# Shaping a nanobody interface against a YlxR family protein

The target was a YlxR family protein from Actinomycetota.

Target sequence: MSPERTCIGCRSTRHPDELLRVALIDRSLTIGAKAGGRGAWICPTEQCINSAEKRRALPRALRTEVPREAYEKLREAIISETVFSSDRSFVKR

Starting nanobody, numbered sequentially along the chain: QVQLQESGGGLVQAGGSLRLSCAASGSTVSSNYVTWYRQAPGKQREWVATMYNENVKRYASSVEGRFTLSRDNAKNTVYLQMNSLKPEDTAVYYCNLNQGPDKYWGQGTQVTVSS

All structures and effects on binding described here came from computational prediction, not laboratory measurement.

## CDR2 and CDR1 around target Glu18

The first mutant changed two binder residues in CDR2, Asn53 to Thr and Arg58 to Lys. Asn53 had no lasting contact, while Arg58 lay against target Asp17 and Glu18 and hydrogen-bonded to the Asp17 backbone. Compared with the starting design, predicted binding was judged about equivalent, so the starting design remained the parent, the best design so far. The pose shifted, but Lys58 kept the backbone bond and rested on target Phe84, while Thr53 stayed unengaged. One long, positive side chain could apparently replace another.

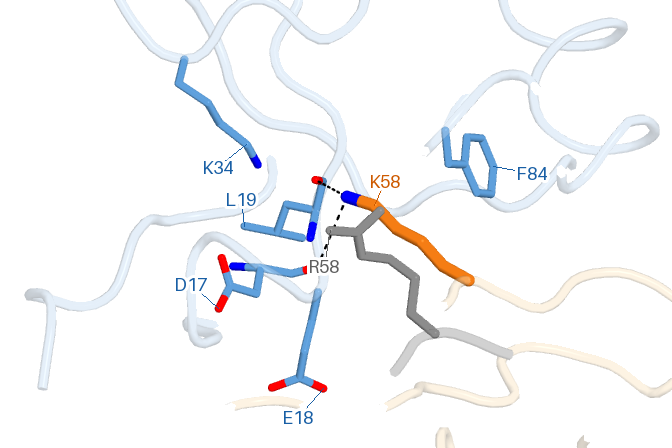
Binder Arg58 to Lys, with the old side chain gray, the new one orange, and target residues including Asp17, Glu18 and Phe84 blue. Dashes in these pictures mark polar contacts in a single prediction; the discussion ignores those that don't recur across predictions.

Next came Thr35 to Tyr in CDR1, where the threonine only grazed target Arg14 and Glu18. What this mutation did, in the model, was reduce binding. No reliable pose emerged, though a large ring may simply have lacked room there.

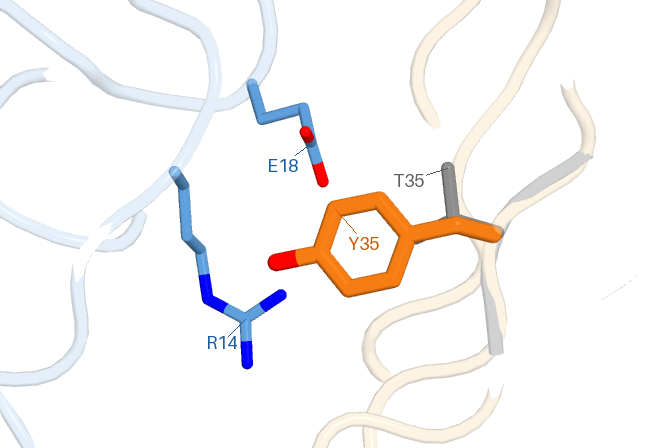
Binder Thr35 to Tyr, laid onto the parent's pose, with target Arg14 and Glu18.

## CDR3 and the target strand

Val34 to Met in CDR1 was paired with Asn98 to Glu in CDR3. Val34 made no consistent contact, and Asn98 just brushed target Arg14. Against the parent, this mutant was predicted to win on binding by a wide margin, and it became the new parent.

In a shifted pose, Glu98 formed a salt bridge with target Arg14 and a hydrogen bond to target Ser12. Binder Trp47 gained a hydrogen bond to target Glu18 and binder Tyr52 met target Cys43, while binder Lys103 lost its salt bridge to target Glu4. The new charge pair was a tempting explanation, but Met34, although it did not engage the target, could have adjusted the binder's loops. Neither mutation could take sole credit.

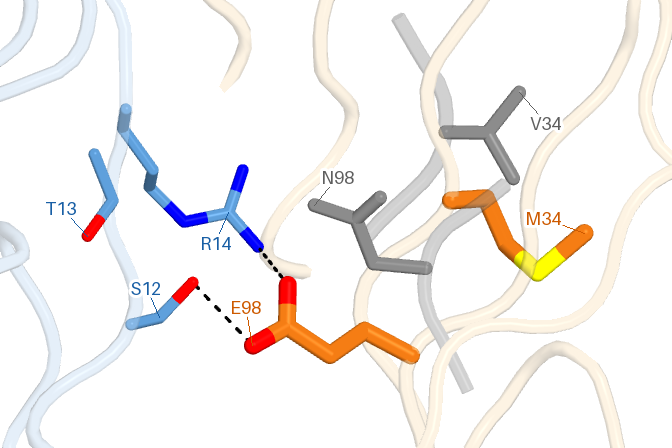
Binder Asn98 to Glu and Val34 to Met, with target Ser12, Thr13 and Arg14.

Glu98 to Gln made a neutral amide of the binder side chain that held target Ser12 and Arg14. In silico, this was expected to lower affinity sharply. Gln98 only skimmed the target strand from Ser12 to Arg14, and the pose moved. Target Glu18 traded its hydrogen bond with binder Trp47 for bonds with binder Thr35 and Tyr37, and binder Gln44 reached the backbone of target Met1. A side chain of this length seemed to need its charge to settle against the strand.

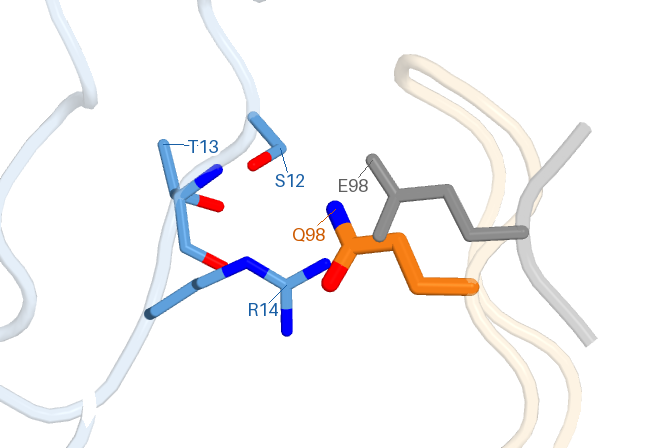
Binder Glu98 to Gln, with target Ser12, Thr13 and Arg14.

## The surface spanning target Glu18 and Pro44

The following mutant combined Tyr52 to Arg with Arg58 to Leu. Binder Tyr52 lay across target Arg14, Glu18, Cys43, Pro44 and Thr45 and hydrogen-bonded to the Glu18 backbone. Binder Arg58 bonded to the backbone of target Asp17 and leaned on target Glu18 and Phe84. From what the model said, the pair likely diminished binding greatly, and the binder could not be placed with confidence. Losing the ring, putting a positive charge near target Arg14 and removing a hydrogen-bond donor at position 58 were all plausible causes.

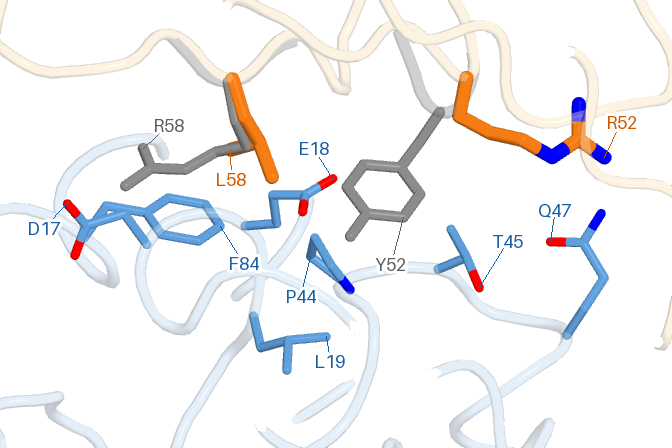
Binder Tyr52 to Arg and Arg58 to Leu, laid onto the parent's pose, with target residues including Asp17, Glu18, Pro44 and Phe84.

Thr35 to Asp placed an acid where the binder lightly touched target Arg14 and Glu18. It seemed to leave predicted affinity far lower. There was no dependable pose to inspect, but repulsion from target Glu18, or the cost of shielding a charge from water, may have outweighed any attraction to the arginine.

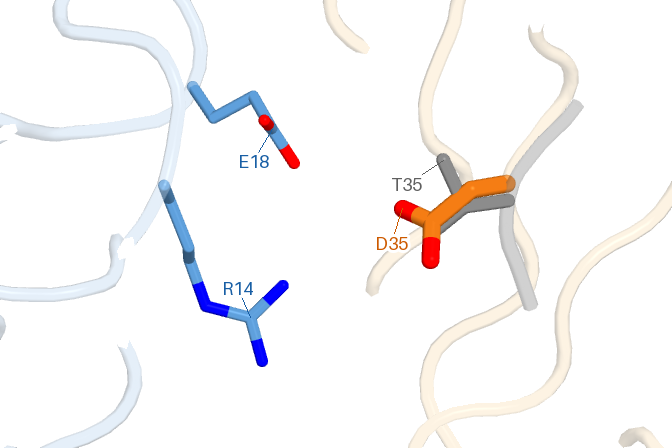
Binder Thr35 to Asp, with target Arg14 and Glu18.

Tyr52 to Phe was tried together with Asn55 to Ser. The binder's tyrosine spanned target Arg14, Glu18 and the Cys43 to Thr45 loop, while the asparagine barely reached target Glu81. Set against the parent, the mutant's computed binding was judged better, and both mutations were carried forward. Phe52 covered the same residues without the bond to the target Glu18 backbone, Ser55 had no stable contact, and binder Thr50 stopped pressing against that glutamate. The ring appeared to matter more than its hydroxyl, although this mutant could not separate the two mutations.

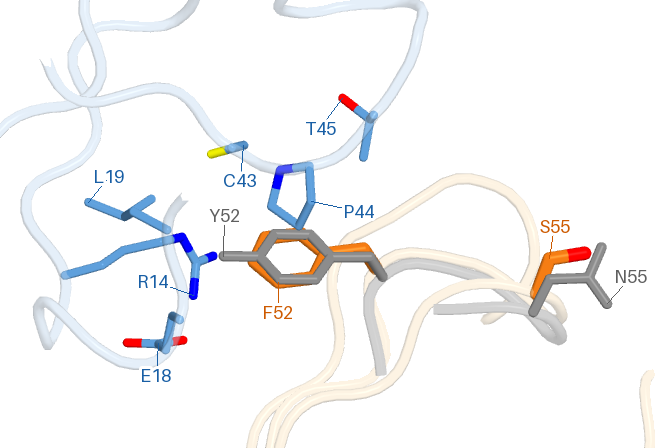
Binder Tyr52 to Phe and Asn55 to Ser, with target residues including Arg14, Glu18, Cys43 and Pro44.

Thr50 to His replaced a CDR2 residue that hydrogen-bonded to target Glu18. Its basic effect was to reduce modelled binding severely. The complex had no well-defined pose, and the bulkier imidazole may have been unable to fit where the small hydroxyl had met the glutamate.

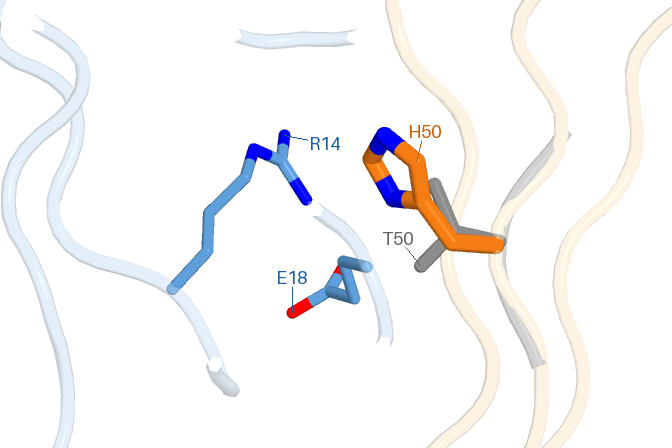
Binder Thr50 to His, laid onto the parent's pose, with target Arg14 and Glu18.

Phe52 to Tyr put the hydroxyl back on the binder ring covering target Arg14, Glu18 and the Pro44 loop, leaving binder Ser55 in place. Against the parent, it likely lost on predicted binding. Yet the hydrogen bond to the target Glu18 backbone returned, as did the packing of binder Thr50 against that residue. This mutant isolated a preference for phenylalanine that the contacts did not explain. Perhaps the bond failed to repay the cost of stripping water from the hydroxyl.

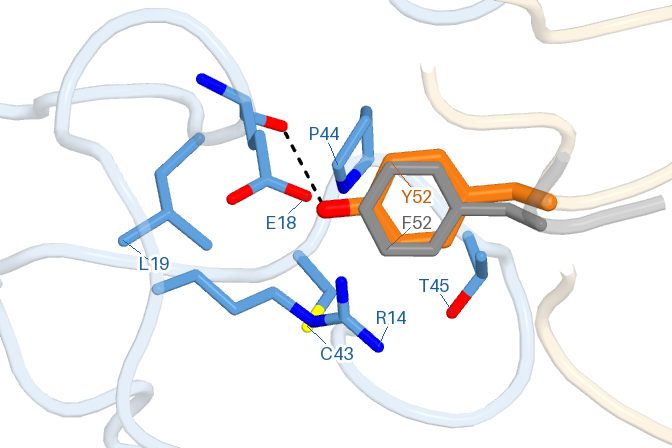
Binder Phe52 to Tyr, with target residues including Arg14, Glu18, Pro44 and Thr45.

Val56 to Thr and Arg58 to Glu came together. In the parent, Val56 rested on target Pro44, and Arg58 on target Glu18 and Phe84. In silico, the pair was expected to lower affinity steeply, and it gave no trustworthy pose. An acid near target Asp17 and Glu18 would probably be repelled, and threonine would offer the proline a less hydrophobic partner, but their shares were unknown.

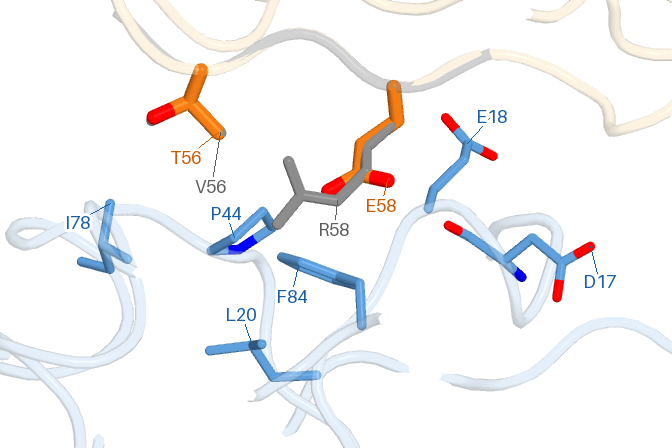
Binder Val56 to Thr and Arg58 to Glu, laid onto the parent's pose, with target residues including Asp17, Glu18, Pro44 and Phe84.

## CDR1 and its neighbours near target Arg14

Tyr33 to Glu exchanged a CDR1 ring that sat against target Cys43, Thr45 and Cys48 and hydrogen-bonded to Thr45. According to the model, it likely diminished binding a great deal. Glu33 made a salt bridge with target Arg14 but gave up the tyrosine's contacts. Elsewhere, binder Gln44 bonded to the backbone of target Met1, and binder Arg58 left target Phe84. The new charge pair was apparently a poor trade for a ring's broad packing.

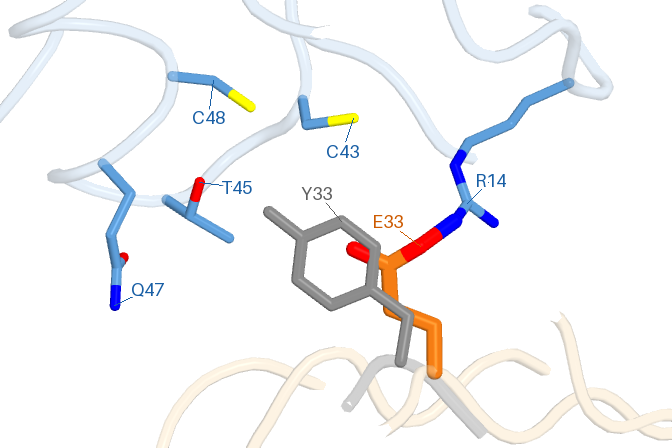
Binder Tyr33 to Glu, with target residues including Arg14, Cys43, Thr45 and Cys48.

Thr35 to Asn put a neutral amide at the binder's glancing contact with target Arg14 and Glu18. This appeared to leave computed affinity lower. Asn35 touched the same residues just as lightly, while binder Glu98 lost its hydrogen bond to target Ser12. Together with the tyrosine and aspartate mutants, this suggested that threonine's compact, branched shape suited the site.

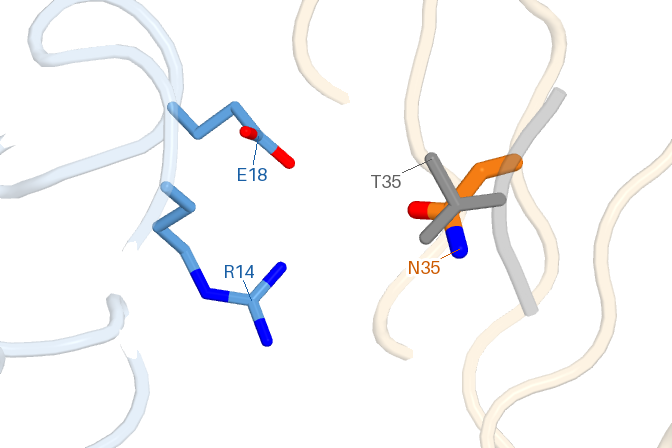
Binder Thr35 to Asn, with target Arg14 and Glu18.

Tyr33 to Phe with Phe52 to Tyr moved a hydroxyl from one binder ring to the other. Tyr33 had bonded to target Thr45, and both rings lay on the loop around it. When the mutant was compared with the parent, its predicted binding was judged worse. Phe33 touched target Arg14 and Thr45 but lost the hydrogen bond and the cysteine contacts, while Tyr52 bonded to the target Glu18 backbone. Since Tyr52 alone had fared similarly, the effect of Phe33 remained uncertain.

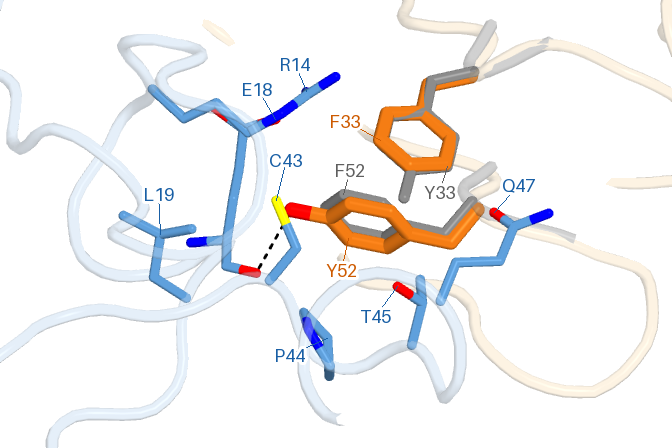
Binder Tyr33 to Phe and Phe52 to Tyr, with target residues including Arg14, Glu18, Cys43 and Thr45.

Thr50 to Asp swapped the binder hydroxyl that bonded to target Glu18 for a carboxylate. What it did, basically, was cut predicted binding drastically, leaving no convincing pose. As with histidine, a well-fitted hydrogen bond was probably lost, and here two negative charges would also have faced each other.

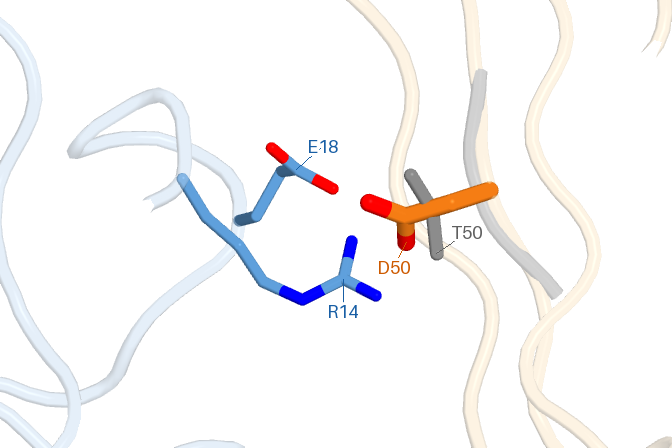
Binder Thr50 to Asp, laid onto the parent's pose, with target Arg14 and Glu18.

## The target strand and the aromatic contacts

Glu98 to Asn restored the binder's starting residue in place of the glutamate that paired with target Arg14 and bonded to target Ser12. Against the parent, it was predicted to win on binding, and it became the new parent.

Asn98 nestled against target Ser12 and hydrogen-bonded to the backbone of target Thr13. Binder Lys103 regained its salt bridge with target Glu4 and also bonded to target Thr13. Meanwhile, binder Trp47 lost its bond to target Glu18, and binder Phe52 moved off target Arg14. The short amide may have fitted the strand as the longer glutamine could not, making a charge unnecessary. This also hinted that Met34 had contributed to the earlier gain, though it was never tested alone.

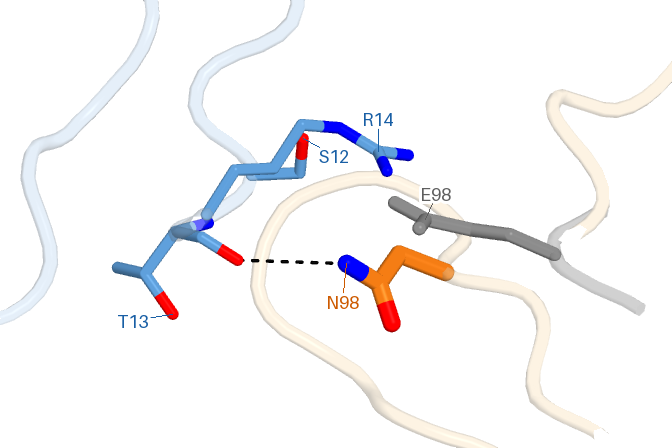
Binder Glu98 to Asn, with target Ser12, Thr13 and Arg14.

Phe52 to Tyr was then made in this parent, whose ring lay on target Glu18, Cys43, Pro44 and Thr45. In silico, it was expected to lower affinity greatly. Tyr52 bonded to the target Glu18 backbone but packed only against target Pro44 and Thr45. Binder Thr35 switched its hydrogen bond from target Arg14 to Glu18, binder Tyr37 also bonded to that glutamate, and binder Asn98 lost its packing on target Ser12. The hydroxyl seemed to gain polar contacts at the expense of a close fit.

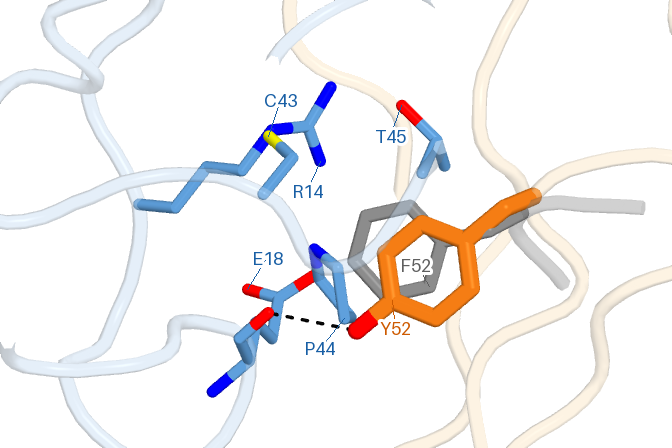
Binder Phe52 to Tyr, with target Arg14, Glu18, Cys43, Pro44 and Thr45.

Tyr33 to Phe was combined with Arg58 to Asn. Binder Tyr33 lay against target Arg14, Cys43, Thr45 and Cys48 and bonded to Thr45, while binder Arg58 bonded to the target Asp17 backbone. From what the model said, these mutations likely diminished binding sharply. No pose was reliable enough to show why, but phenylalanine lacked the bonding hydroxyl, and asparagine may have been too short to reach the backbone.

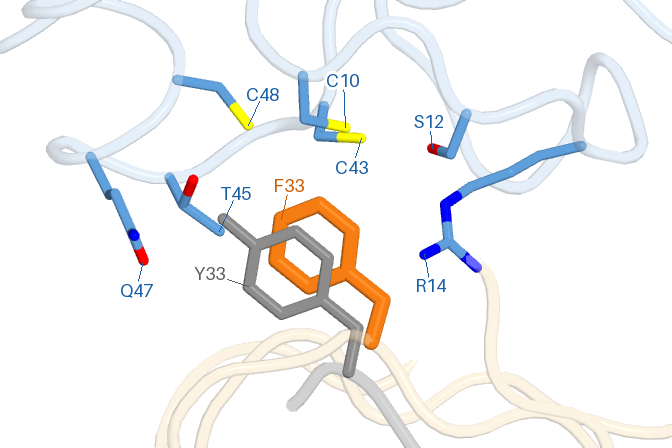
Binder Tyr33 to Phe, with target residues including Arg14, Cys43, Thr45 and Cys48.

## The whole interface

The best design carried Val34 to Met, Tyr52 to Phe and Asn55 to Ser, with position 98 back at asparagine. It was predicted to bind far better than the starting nanobody, and its interface was modelled with confidence.

Final sequence: QVQLQESGGGLVQAGGSLRLSCAASGSTVSSNYMTWYRQAPGKQREWVATMFNESVKRYASSVEGRFTLSRDNAKNTVYLQMNSLKPEDTAVYYCNLNQGPDKYWGQGTQVTVSS

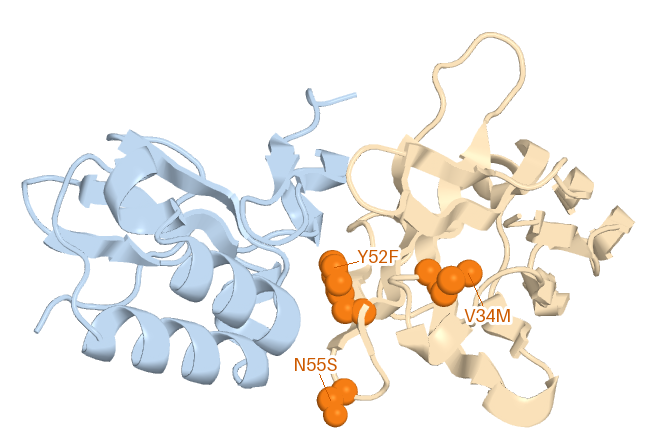
The final complex, with the target pale blue, the binder pale orange and the side chains that differ from the start as orange spheres.

The predictions favored two aromatic binder residues against the target's Cys43 to Thr45 loop: tyrosine at 33, which also bonded to target Thr45, and phenylalanine rather than tyrosine at 52. Binder Val56 added a hydrophobic contact with target Pro44, and binder Trp47 covered target His15, Asp17 and Glu18. Small, neutral threonines were preferred at binder positions 35 and 50, where they bonded to target Arg14 and Glu18 respectively.

Along the target strand, the predictions favored binder Asn98 over glutamate, and glutamate over glutamine, with binder Lys103 reaching target Glu4 and Thr13. A long, positive side chain seemed to suit binder position 58, although it was only ever mutated alongside another residue. Binder Met34 and Ser55 were retained without steady target contacts or proven individual benefit.

The changes to avoid in the binder, by these predictions, were bulkier side chains at 35 and 50, acids at 33, 35, 50 and probably 58, and the loss of the ring at 33 or probably 52. An added hydrogen bond or salt bridge did not improve modelled binding when it came at the cost of that aromatic packing.